# Editing a minibinder against a CobW/HypB/UreG domain

The target is a CobW/HypB/UreG nucleotide-binding domain-containing protein from Dictyobacter, possibly just one domain of it.

Target sequence: MSKVSIVQNILAVNERISNDIHQLLAERQVCTINLMSSAGAGKTTLLEQTIKRLKGRLEIGVIEGDVETSADAERIEAAGAQAVQIITQGTCHLEAHMVQIALNELDLEPLDILFIENVGNLVCPAGWNLGEDLKIVVVSTNRR

Starting minibinder, 73 residues: MSEEEEEEVEVEEMSPGEALLFIIQIAQEYEEKGLPAVIIVRKPPDDPNRVVVTVFAVRDFEEALERIVRRLR

The binder's second strand pairs with the target's strand at K135, V137 and V139. Its first helix rests against target V123, A126, V137 and V139. Its second helix covers a hydrophobic patch including target L46, I113 and F115, bordered by R53 and R57.

All structures and binding changes here are computed, and none has been measured. Edited residues always belong to the binder.

## I39->E and L72->I

In the strand, I39 packs against target V137 and V139. In the second helix, L72 touches target C31, I33 and L134. Together, the edits are predicted to compromise binding severely.

E39 keeps the backbone hydrogen bond to target V137 but loses the packing, and I72 reaches only target C31. Thinner hydrophobic contact at both spots probably explains the loss.

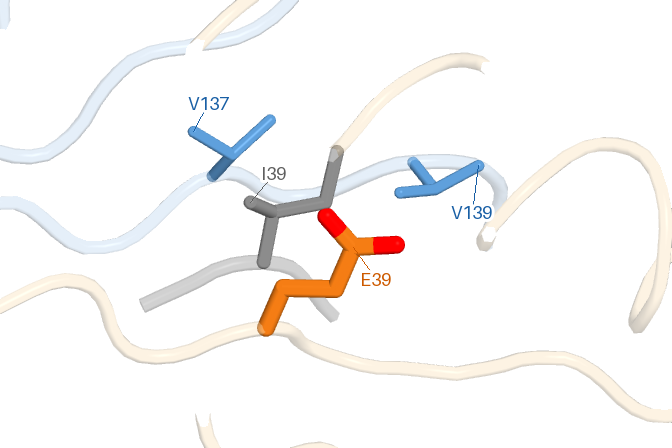
I39->E beside target V137 and V139, with old side chains gray, new ones orange and target residues blue. The close-ups each come from a single predicted structure, whose polar contacts are dashed; the text goes by what most predictions agree on, which may be fewer bonds.

## D60->Q and L72->V

D60 forms a salt bridge with target R53, while L72 covers target C31, I33 and L134. After these edits, the modelled binder holds on far more loosely than the starting design.

No reliable pose emerges. Removing the charge or shortening the leucine could be responsible.

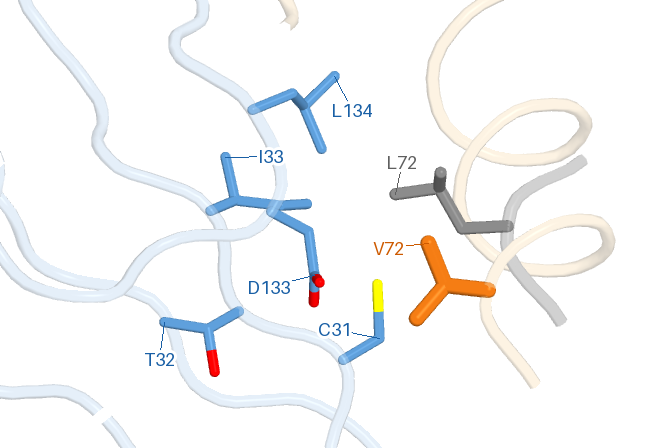
L72->V laid onto the earlier pose, near target C31, I33 and L134.

## G34->H, I39->Y, F61->T and E62->Q

G34 grazes target T141, and I39 meets target V137 and V139. F61 lies against target L46 and V138 through S140, and E62 against target L46, Q49 and R53. The predicted call is weaker binding.

Y39 preserves its contacts, but H34 finds no steady partner, T61 keeps only target V138, and Q62 leaves target R53. The salt bridges from binder D60 and E66 also disappear, which may contribute.

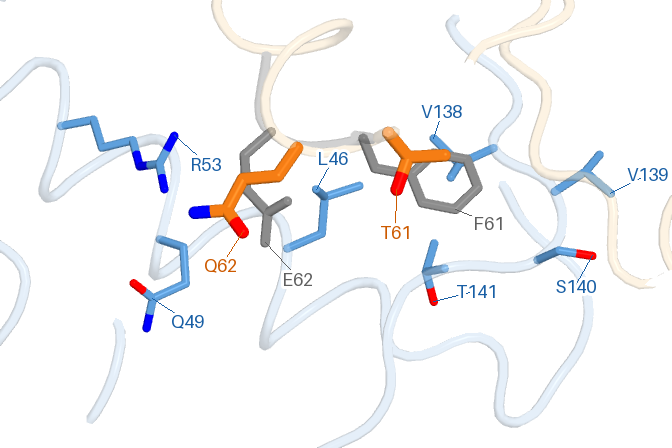
E62->Q and F61->T near target L46, Q49, R53 and V138.

## Y30->K and A37->I

Y30, in the first helix, brushes target V139 and T141. A37 pairs its backbone with target V139. In short, the prediction is much worse.

The variant has no dependable pose. A bulky isoleucine might crowd the strand pairing, though the lysine could equally be at fault.

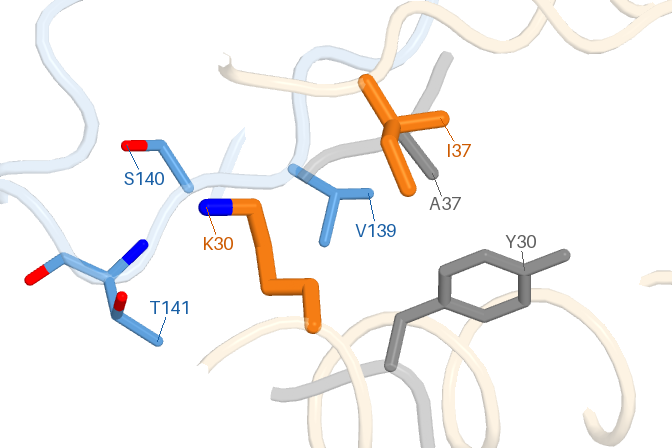
A37->I and Y30->K near target V139, S140 and T141.

## P36->M and L72->I

P36, in the strand, hardly reaches target V139 and T141. L72 sits against target C31, I33 and L134. My read of the prediction is a large loss in affinity.

M36 gains target V138 and S140, while I72 trades target I33 for D133. Every variant replacing L72 has lost that I33 contact or its pose, suggesting leucine's shape matters, although none changes it alone.

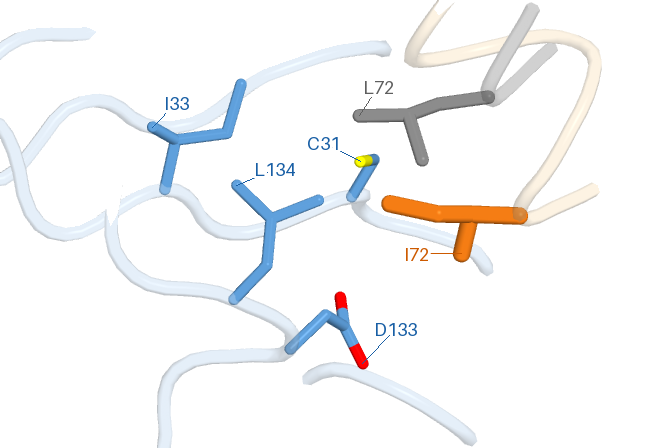
L72->I among target C31, I33, D133 and L134.

## F61->P and E62->S

These residues open the second helix. F61 touches target L46 and V138 through S140, and E62 touches target L46, Q49 and R53. The pair is predicted to boost binding and becomes the best design so far.

P61 retains target L46, S62 hydrogen-bonds to target R53, and binder A37 now packs against target V139. Proline often suits a helix's first turn, so a better helix start may outweigh the lost aromatic contacts.

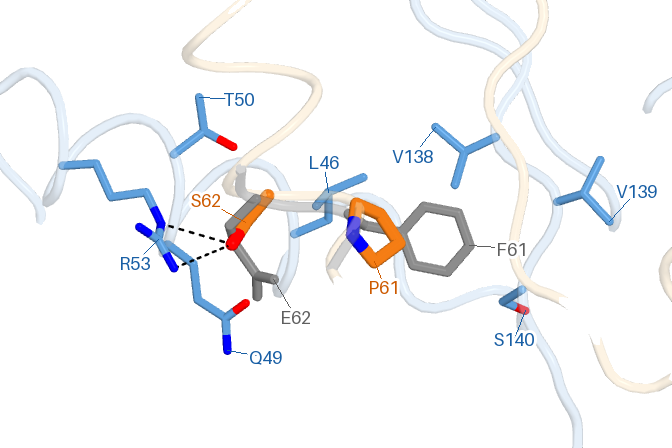
E62->S and F61->P near target L46, Q49 and R53.

## I24->E and S62->P

I24, in the first helix, rests on target V123. S62 touches target Q49 and hydrogen-bonds to R53. Afterward, the modelled binder holds on about as tightly as the best design so far, which stays.

E24 still meets target V123, and P62 lies against target L46 and Q49. The serine's hydrogen bond seems dispensable, or new packing from the first helix compensates.

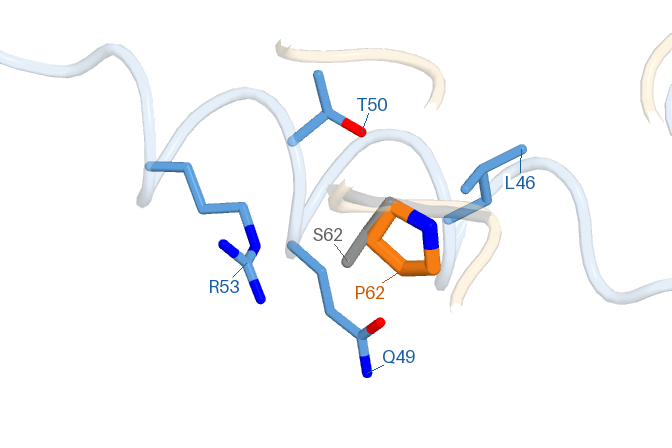
S62->P beside target L46, Q49, T50 and R53.

## R42->A and R70->K

R42, in the strand, skims target D133 and L134. R70, in the second helix, sits near the like-charged target R57. Predicted binding is unchanged, and neither edit is kept.

A42 remains peripheral. K70 adds contact with target L54 but presumably leaves the repulsion unresolved.

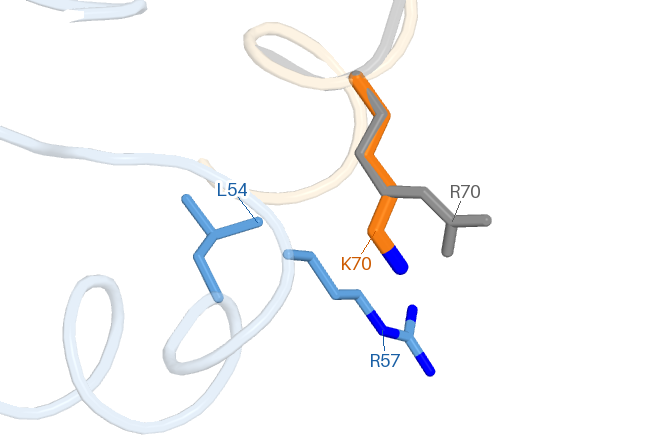
R70->K near target L54 and R57.

## D60->Y and L65->Y

D60 pairs with target R53, and L65 nestles against target L46, T50 and F115. The computed verdict is far worse.

No convincing pose remains. The salt bridge is no longer possible, and tyrosine may be too large or polar for the hydrophobic patch.

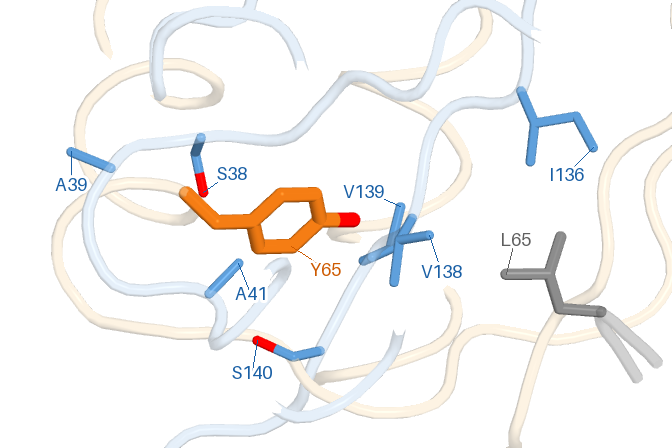
L65->Y laid onto the earlier pose, near target I136, V138 and V139.

## I39->L and L65->D

I39 pairs with and packs against target V137, while L65 contacts target L46, T50 and F115. I read the prediction as a steep drop in affinity.

The placement becomes uncertain. Burying aspartate is probably costly, and leucine generally favors strands less than isoleucine does.

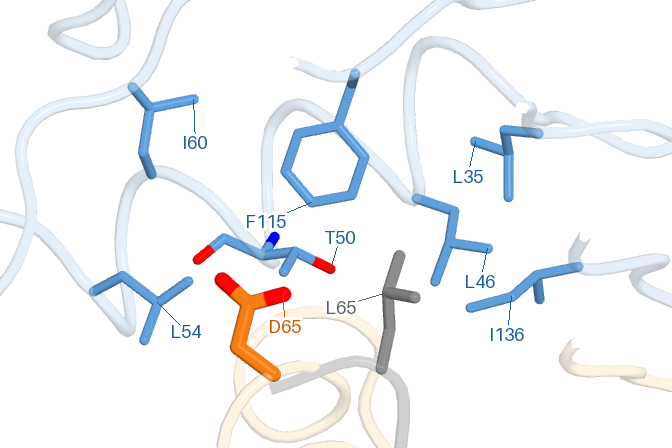
L65->D laid onto the earlier pose, near target L46, T50 and F115.

## E66->R and V69->E

In the second helix, E66 forms salt bridges with target R53 and R57, and V69 packs against target L54, I113 and F115. The edits are predicted to damage binding badly.

There is no trustworthy pose. Both changes look unfavorable: one puts a positive charge beside arginines, the other a negative charge against hydrophobic residues.

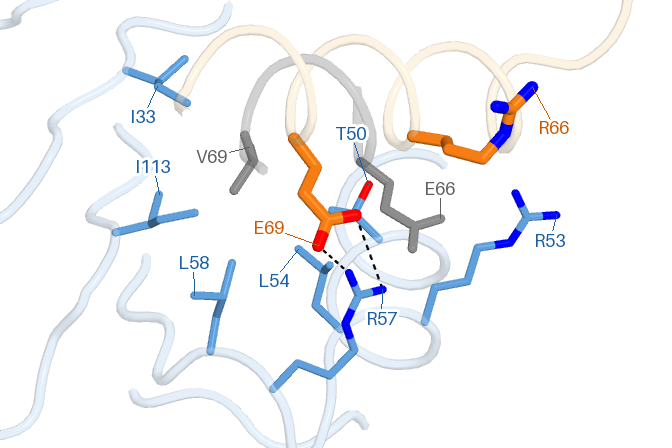
V69->E and E66->R near target R53, L54, R57 and I113.

## L20->E and A27->V

In the first helix, L20 now only grazes target L122, V123 and A126, and A27 grazes target L122 and V139. With both edits, the modelled binder holds on more tightly, making this the best design so far.

E20 packs against target V123 and A126, V27 against target L122 and V139, and binder Y30 joins in at target V139. Valine plausibly fills space that alanine left open, though its share cannot be separated.

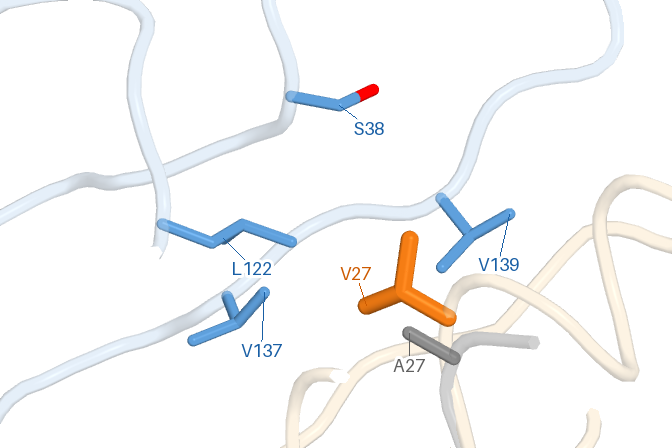
A27->V near target L122, V137 and V139.

## P36->N and R42->Q

P36 lightly touches target V139 and T141, and R42 lightly touches target D133 and L134. The predicted call is unchanged binding, so both edits are dropped.

N36 hydrogen-bonds to the backbone of target T141, while Q42 stays marginal. Binder Y30 loses target V139, perhaps offsetting the new bond.

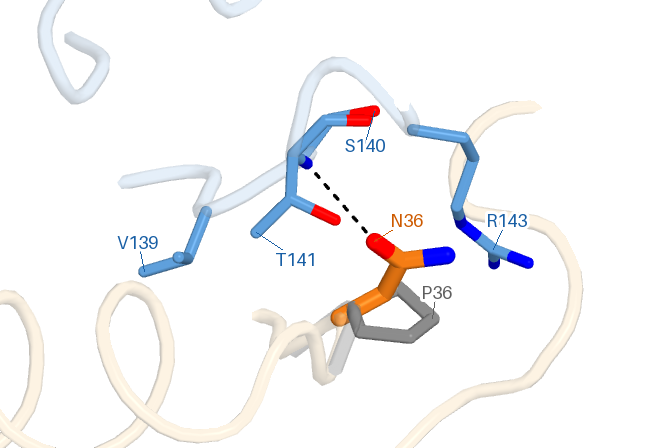
P36->N beside target V139, S140 and T141.

## E20->W, V38->T, D60->N and L65->F

E20 touches target V123 and A126, and V38 skims target I136 and V137. D60 pairs with target R53, while L65 meets target L46, T50, F115 and I136. Summed up, the prediction is much worse.

W20 swaps target V123 for M36, T38 stays marginal, and N60 loses the salt bridge. F65 adds target L35 and V138, yet binder Y30 and V69 lose contacts. The larger ring may displace its neighbors, but no edit is isolated.

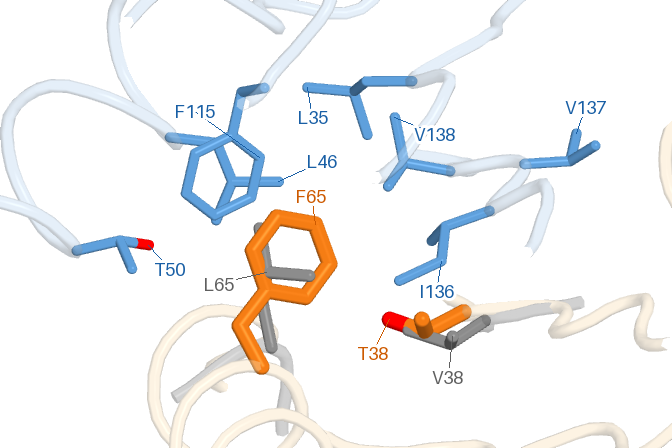
L65->F and V38->T near target L35, L46, F115, I136 and V138.

## E10->D, E12->R, I23->Y and P36->N

E10 and E12, in the first strand, have no steady target contact. I23, in the first helix, packs against target V137, and P36 brushes target V139 and T141. My read is a predicted gain in affinity, and all four edits carry forward.

D10 and R12 still lack steady contacts, and Y23 keeps target V137. N36 hydrogen-bonds to both the backbone and side chain of target T141, which binder G34 also engages. Binder E20 bonds to the backbone of target G127. These polar contacts may help, but P36->N gave no gain in its earlier pairing, so it cannot take sole credit.

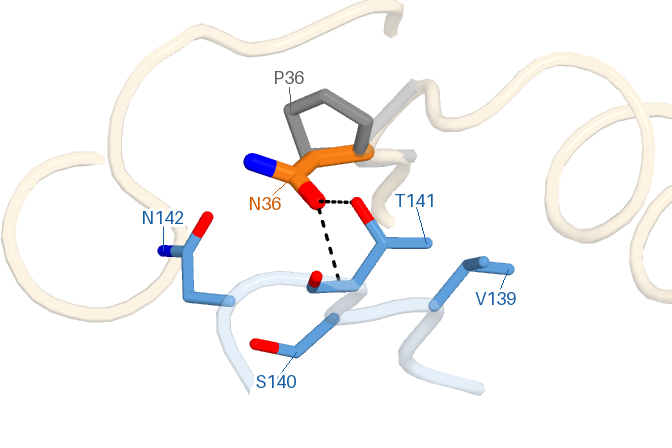
P36->N near target S140, T141 and N142.

## L35->G and R42->Y

L35, in a loop, grazes target V139 and T141, and R42 grazes target L134. The edits are predicted to be neutral and are not kept.

G35's backbone bonds to target T141, but binder G34 and N36 each give up a bond there, apparently an even trade. Y42 remains at the fringe.

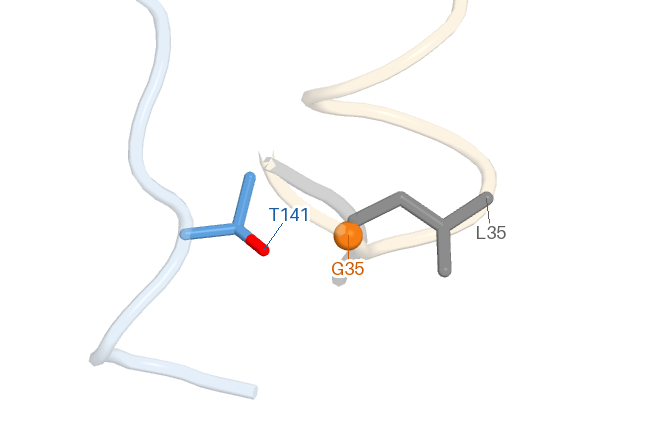
L35->G beside target T141.

## What this target wants

The best design overall carries E10->D, E12->R, L20->E, I23->Y, A27->V, P36->N, F61->P and E62->S. It has a confidently modelled interface and is predicted to bind far better than the start.

Final sequence: MSEEEEEEVDVREMSPGEAELFYIQIVQEYEEKGLNAVIIVRKPPDDPNRVVVTVFAVRDPSEALERIVRRLR

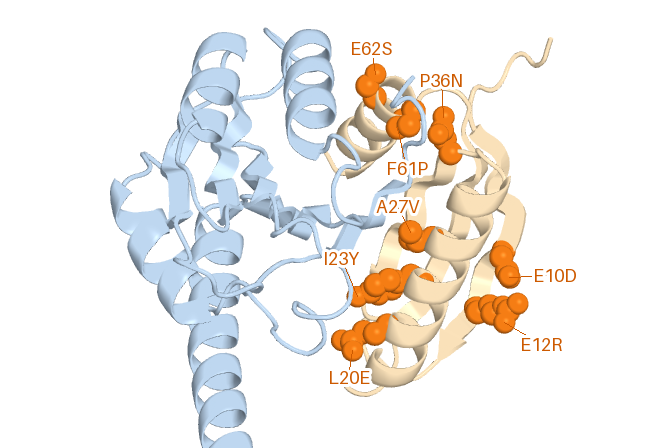
The final complex, with the target pale blue, the binder pale orange and changed side chains as orange spheres.

The predictions favor backbone pairing from binder A37, I39 and V41 to target V139, V137 and K135. They also favor moderately sized hydrophobic side chains at binder L65, V69 and L72, with acidic D60 and E66 near the target's arginines.

The improved designs start the second helix with P61 and S62, place V27 against target L122 and V139, and add Y23 at target V137 and polar N36 at target T141. Binder position 42 tolerates varied side chains.

Since edits always came in groups, the cautions are inferences. The predictions argue against charges at binder 39, 65 or 69, aromatic rings at 65, extra bulk at 37, isoleucine or valine at 72, and removing the negative charge at 60 or reversing it at 66.